Student: The site on this target, an (S)-ureidoglycine aminohydrolase cupin domain-containing protein, includes a tryptophan on one of its strands. What does a 68-residue minibinder need in order to sit there?

The target sequence: MNNTTALTSAADADERWEPFVHEGVQVGEVHWLSQEIRDSGPVVSGLWRISAEAGAQLPYAVAGTEMFQVLEGEAVLEQVDGTSIKLVPGVIISLPDGYTATWRTSSDFKKFFVVA

The starting binder: MVRWFTMENEKGQPALLILRYSKTGTVMAFLFWEENGERRLKPTTIYEDSEFYREFLRRLSSGEIVEI

Tutor: We can work that out from variants, each made from the best design so far and compared with it. All the structures and outcomes here are computed; none is measured. At the start, the binder's fourth strand runs past target F20 to E23 and that tryptophan, W32. Mutations always refer to the binder.

Student: What happens with M28S+T45I? M28, on the third strand, touches target A63, while T45, on the fourth, meets target H22 and hydrogen-bonds to it through the backbone.

Tutor: The variant is far less likely to bind, by the model, which cannot place it reliably. That leaves no contacts to interpret, and either mutation could be responsible.

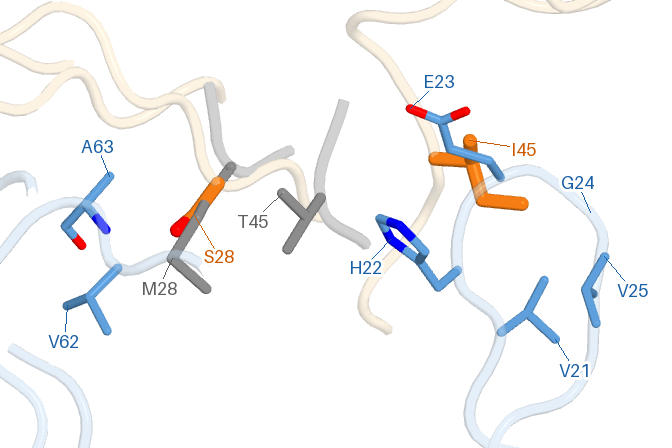
M28S+T45I laid onto the earlier pose near target H22 and A63, with old side chains gray, new ones orange and target residues blue. The close-ups each come from a single predicted structure, whose polar contacts are dashed; only those that persist from model to model count as bonds in the text.

Student: And T24N? This loop threonine rests on target G98 and hydrogen-bonds to its backbone.

Tutor: It is inferior by the score. Asparagine keeps the hydrogen bond but not the packing, and binder T26 loses target A61. The loop may sit less snugly.

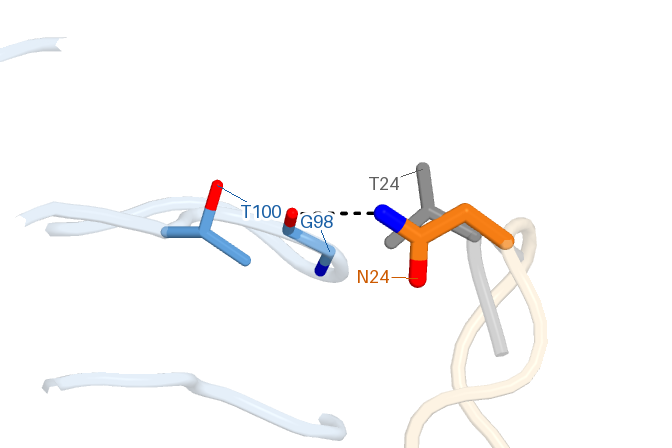
T24N beside target G98 and T100.

Student: F52Y adds a hydroxyl to a ring in the binder's helix, which lies against target E23 and G24.

Tutor: By the score it is superior, so it becomes the best design so far. Tyrosine touches the same residues, while binder L41 gains backbone hydrogen bonds to target W32 and Q35. The hydroxyl may suit this polar edge, but it shows no hydrogen bond to the target, so the cause is uncertain.

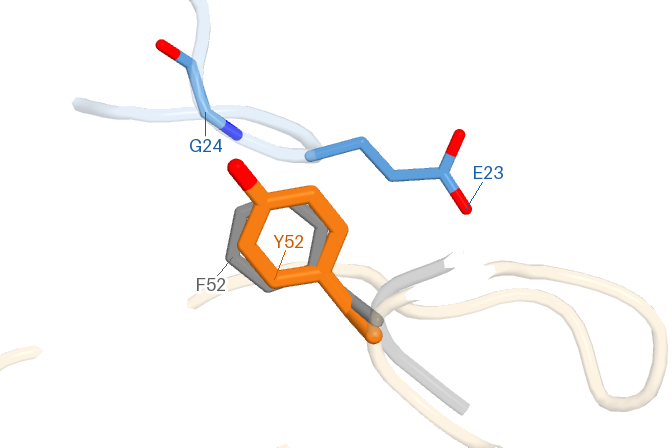
F52Y beside target E23 and G24.

Student: How about V2P+R39F? V2, on the first strand, only grazes target S40 and G41. R39, on the fourth, lies along target Q35 and I37 and hydrogen-bonds to the Q35 backbone.

Tutor: Binding is much less likely, by the model, and no trustworthy complex emerges. Phenylalanine cannot donate arginine's hydrogen bond, and proline could disturb the first strand, but these effects cannot be separated.

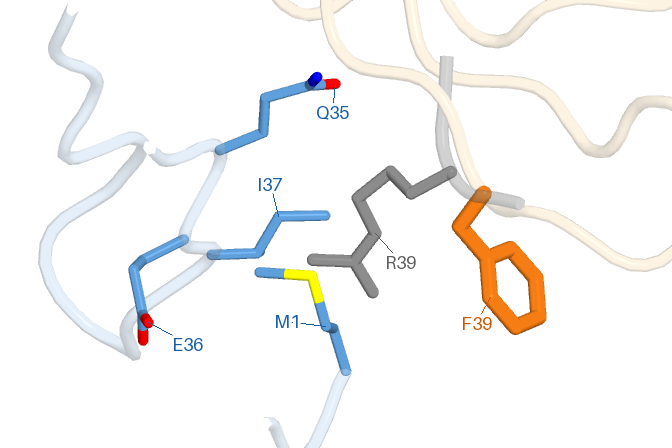
R39F laid onto the earlier pose near target Q35, E36 and I37.

Student: S22P changes a second-strand serine that touches target A63.

Tutor: This one is far inferior by the score, again without a dependable placement. Proline lacks a backbone NH and restricts the chain, so it may distort the strand.

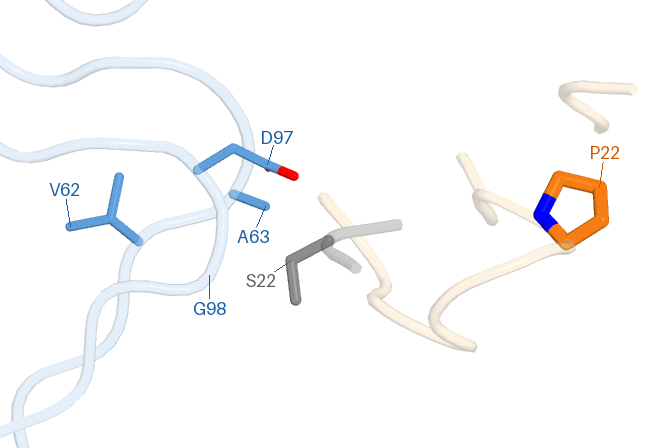
S22P laid onto the earlier pose near target A63, D97 and G98.

Student: What does T24N do now that Y52 is present? The threonine still touches and hydrogen-bonds to target G98.

Tutor: The score is essentially level, and T24 stays. Asparagine keeps both interactions this time, so its earlier penalty is not a general rule.

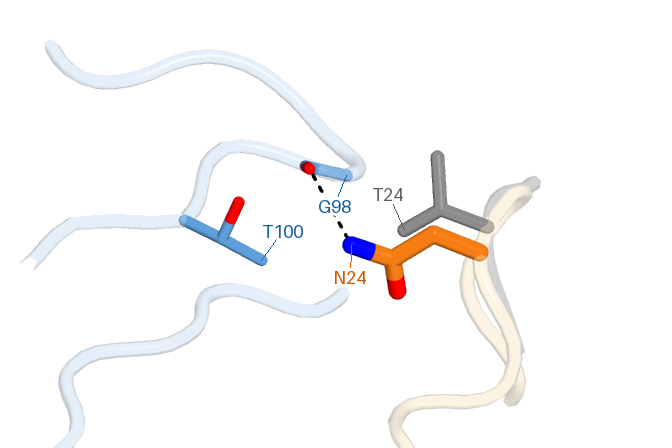
T24N in the Y52 design, beside target G98 and T100.

Student: Consider Y47R+S50A. Y47, on the fourth strand, leans on target H22 and E23 and bonds to E23 through its backbone. Loop residue S50 also hydrogen-bonds to E23.

Tutor: The model makes it far less likely to bind. R47 keeps the backbone bond but loses the ring's packing, and A50, lacking a hydroxyl, hardly reaches target E23. No salt bridge appears, despite the opposite charges. Either loss could loosen the hold on this loop.

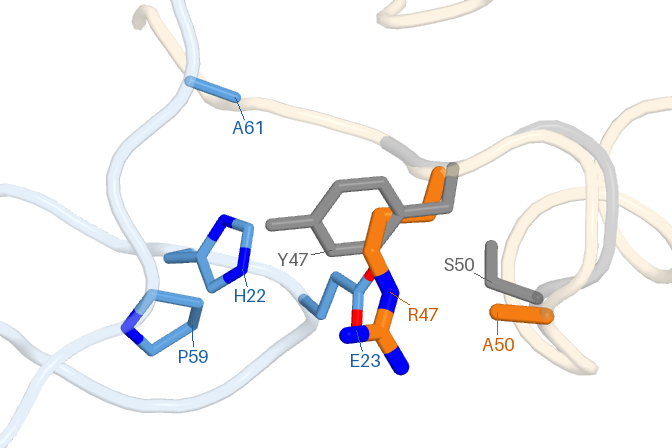
Y47R+S50A near target H22, E23, P59 and A61.

Student: E38D+L41R alters two fourth-strand residues. E38 forms a salt bridge with target R16. L41 nestles against target W32, Q35 and V44, with backbone bonds to the first two.

Tutor: That pair is inferior by the score. The shorter aspartate loses the salt bridge. R41 still meets target W32 and Q35 but gives up V44 and both backbone bonds. A charge probably suits this greasy patch poorly, though the aspartate may share the blame.

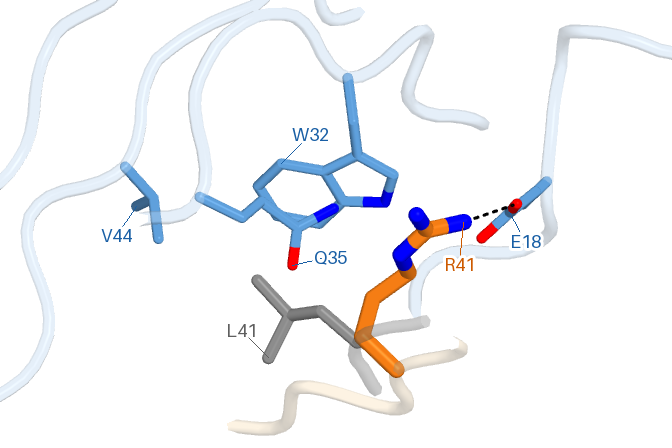
L41R among target E18, W32, Q35 and V44.

Student: What of R39L alone, replacing the arginine that spans target Q35 and I37 and bonds to the Q35 backbone?

Tutor: By the score it is far inferior. Leucine just brushes target Q35, and binder L41 loses both backbone bonds. Arginine's reach and hydrogen bond seem to hold this stretch in place, which also fits the variant carrying R39F.

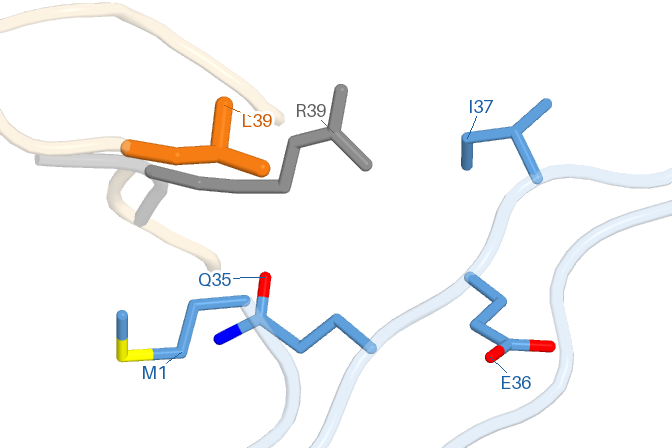
R39L near target Q35, E36 and I37.

Student: And S22R+P43K? S22 touches target A63, and P43, on the fourth strand, sits against target F20 and W32.

Tutor: It is much less likely to bind, by the model, with no convincing arrangement of the chains. Arginine may crowd a small space, or lysine may bring charge against aromatic rings; the pair cannot tell us which.

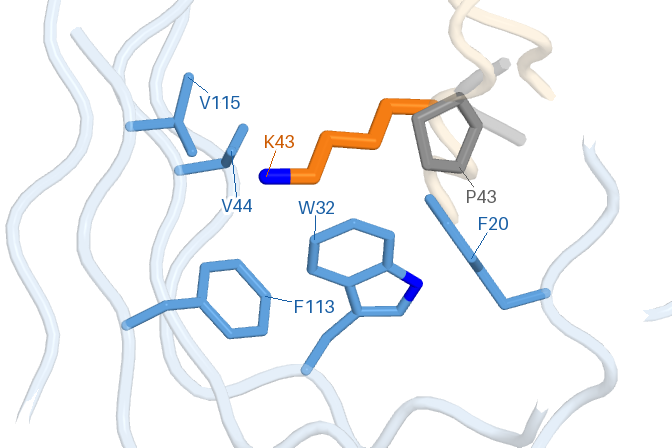
P43K laid onto the earlier pose near target F20, W32 and F113.

Student: In F32V+E38R, third-strand F32 starts out covering target Q35, I37 and P42, and E38 is paired with target R16.

Tutor: The result is inferior by the score. Valine makes only a faint contact with target I37, and R38 has no lasting partner, as expected for a like charge near target R16. Both losses could contribute.

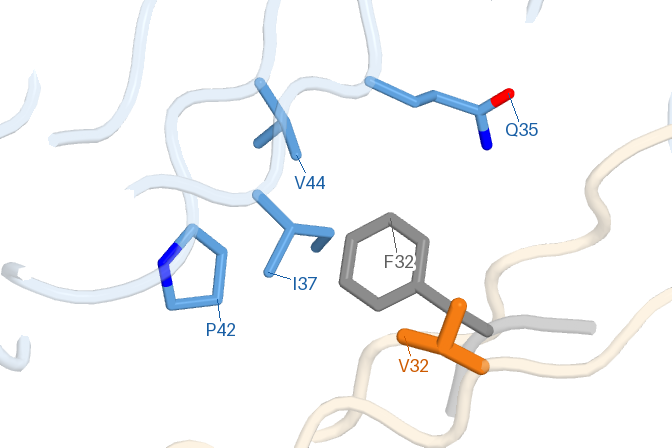
F32V near target Q35, I37, P42 and V44.

Student: P43M+T44S changes neighbors. P43 contacts target F20 and W32, and T44 hydrogen-bonds to the backbone of target V21.

Tutor: This variant is far more likely to bind, by the model, and becomes the best design so far. M43 meets the same rings, while S44 rests on target V21 without the hydrogen bond. Flexible methionine may fit the rings better, and removing proline may ease strand pairing: binder T45 now makes backbone-to-backbone bonds with target V21 and E23. Neither mutation can take sole credit.

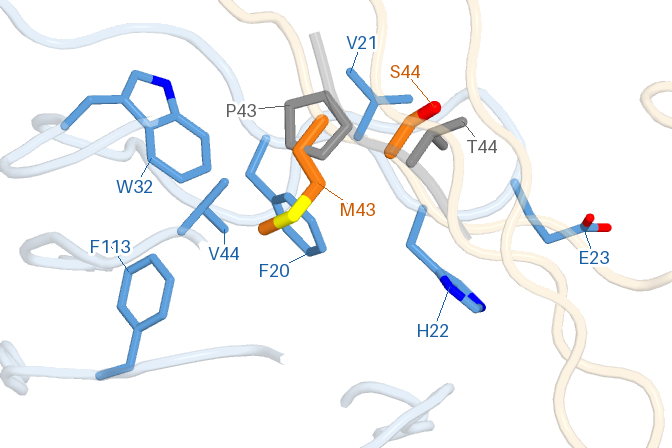
P43M+T44S near target F20, V21, H22 and W32.

Student: How does S22Q fare at the serine beside target A63?

Tutor: The score rates it far inferior. Glutamine finds no stable contact, and binder W4 loses target I37 and G41. Together with the proline and arginine variants, this suggests the position needs a small residue that leaves the strand undisturbed.

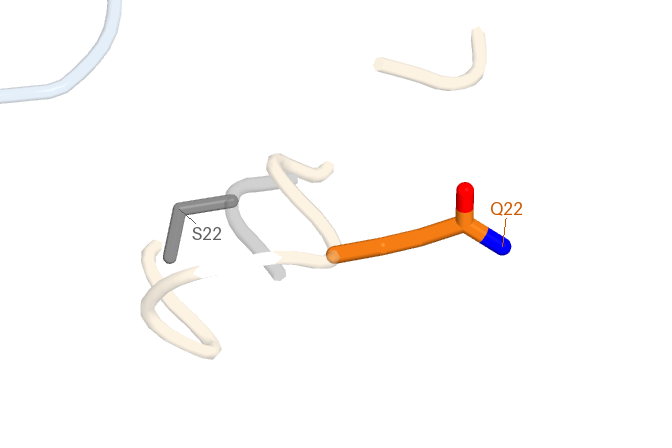
S22Q, with the old binder laid onto the new pose and no target residue close enough to draw.

Student: T24H+M28Y brings in two rings. T24 has its packing and hydrogen bond at target G98, and M28 now touches target V115.

Tutor: It is about as likely to bind, by the model, so neither is kept. H24 touches target G98 without the hydrogen bond. Y28 bonds to the backbone of target A61 and meets V62, A63 and V115. Gains and losses may cancel; extra contacts need not make a better design.

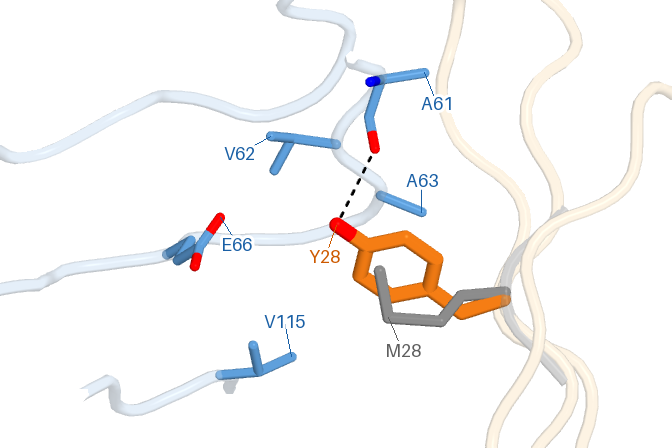
M28Y among target A61, V62, A63 and V115.

Student: What about R20Y+L41M? R20, on the second strand, hydrogen-bonds to the backbone of target P42 and touches A63 and A116. L41 lies against target W32, Q35 and V44, with a backbone bond to W32.

Tutor: That is far inferior by the score. Y20 trades the target P42 bond for one to the A116 backbone, and touches G64 and A116. M41 keeps leucine's packing partners but not its backbone bond. The larger rearrangement is at position 20, though that does not prove it the cause.

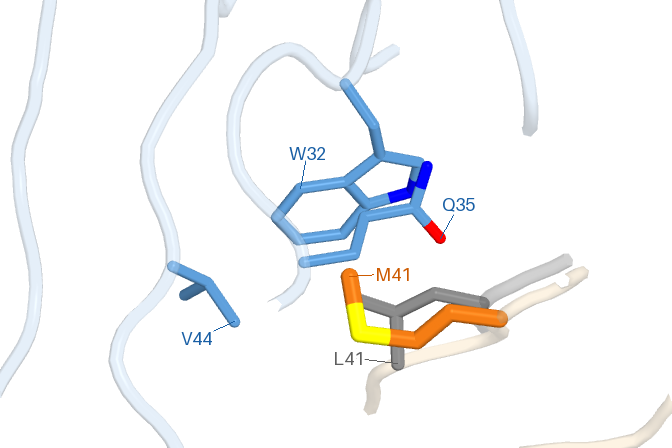
L41M against target W32, Q35 and V44.

Student: R40H+I46K is on the fourth strand, where R40 forms a salt bridge with target E18 and I46 touches target E23.

Tutor: By the model, it is less likely to bind. Histidine, shorter and mostly uncharged, loses the bridge, and lysine forms no steady contact with target E23. Binder E38's salt bridge and T45's backbone bond to target V21 also go, so the whole strand may be less well seated.

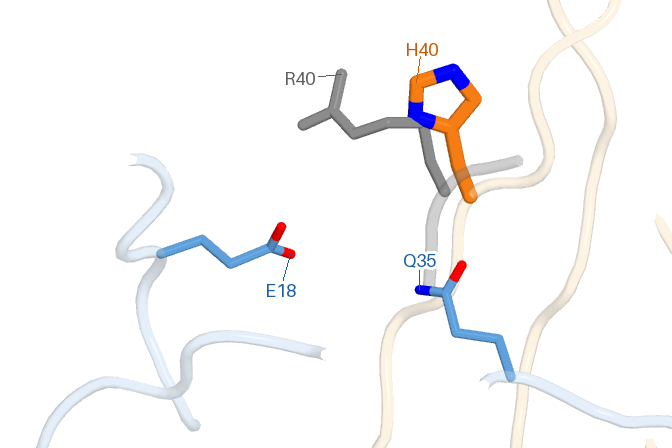
R40H near target E18 and Q35.

Student: And F32V by itself? The phenylalanine currently covers target I37 and P42.

Tutor: Alone, it is inferior by the score. Valine reaches target I37 but not P42, and binder L41 loses target V44. The large ring probably fills this nonpolar patch in a way valine cannot.

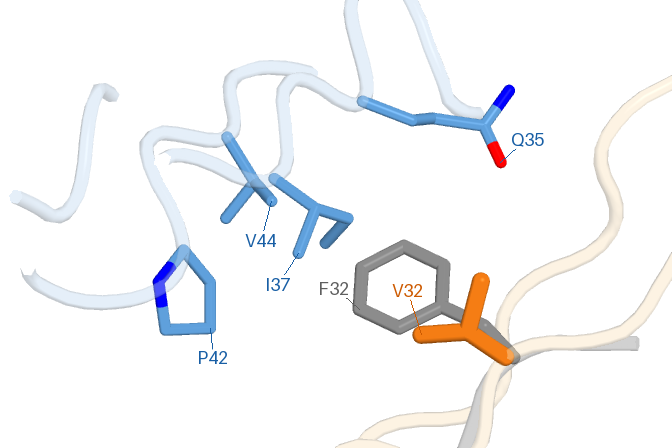
F32V as a single mutation, near target I37, P42 and V44.

Student: T45M replaces the threonine that pairs with the backbone of target V21 and E23 and hydrogen-bonds to H22.

Tutor: The model finds it less likely to bind. Methionine touches target H22 and A61, but all those hydrogen bonds vanish. A compact side chain with a hydroxyl seems to help the strands align, which would also fit the variant carrying T45I.

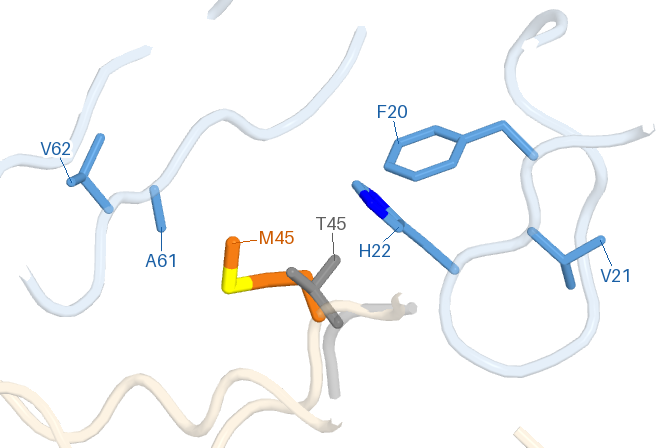
T45M near target V21, H22 and A61.

Student: What does M43Q do, at the methionine against target F20 and W32?

Tutor: It is inferior by the score. Glutamine touches both rings, but binder E38's salt bridge and T45's bond to target H22 disappear. The two side chains are similar in length, so the likely issue is a polar amide on a hydrophobic surface.

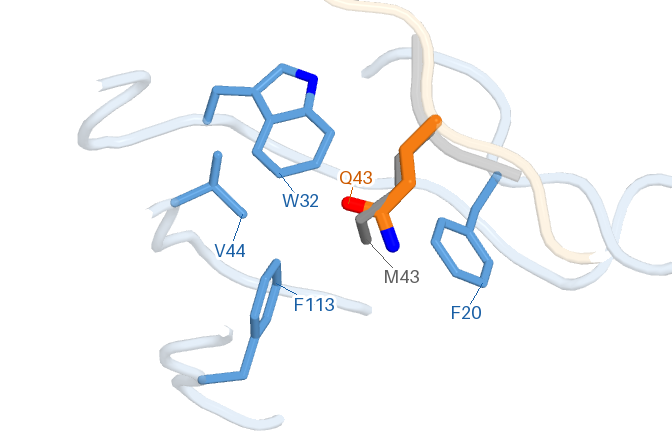
M43Q near target F20, W32, V44 and F113.

Student: Which design is best overall?

Tutor: The one carrying F52Y+P43M+T44S. It is far superior to the start by the score, and its interface is predicted with confidence.

Its sequence: MVRWFTMENEKGQPALLILRYSKTGTVMAFLFWEENGERRLKMSTIYEDSEYYREFLRRLSSGEIVEI

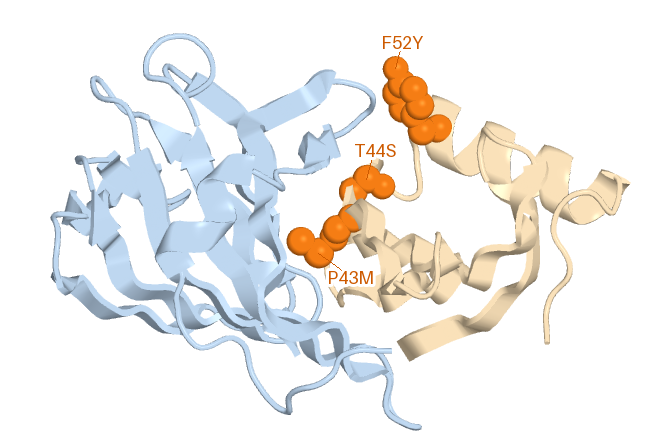
The final complex, with the target pale blue, the binder pale orange and the side chains that differ from the start as orange spheres.

Student: So what does this target want from a binder?

Tutor: The predictions favor a binder whose fourth strand carries the interface, with T45 pairing along target V21 to E23 and S44 beside it. They favor nonpolar M43 and L41 against the target's F20, W32 and V44 patch, and a large ring at binder position 32 over target I37 and P42.

Around that core, they favor keeping binder R39 bonded to the backbone of target Q35, and probably R20 to that of P42. Binder E38 and R40 complement target R16 and E18, while binder Y47, S50 and Y52 surround target E23. Apart from R39 and Y52, these were only changed in pairs, so their individual worth is less certain.

They disfavor proline or long side chains at binder position 22, polar or charged ones against the tryptophan, shrinking F32, and trading the hydrogen bonds of R39 or T45 for hydrophobic bulk.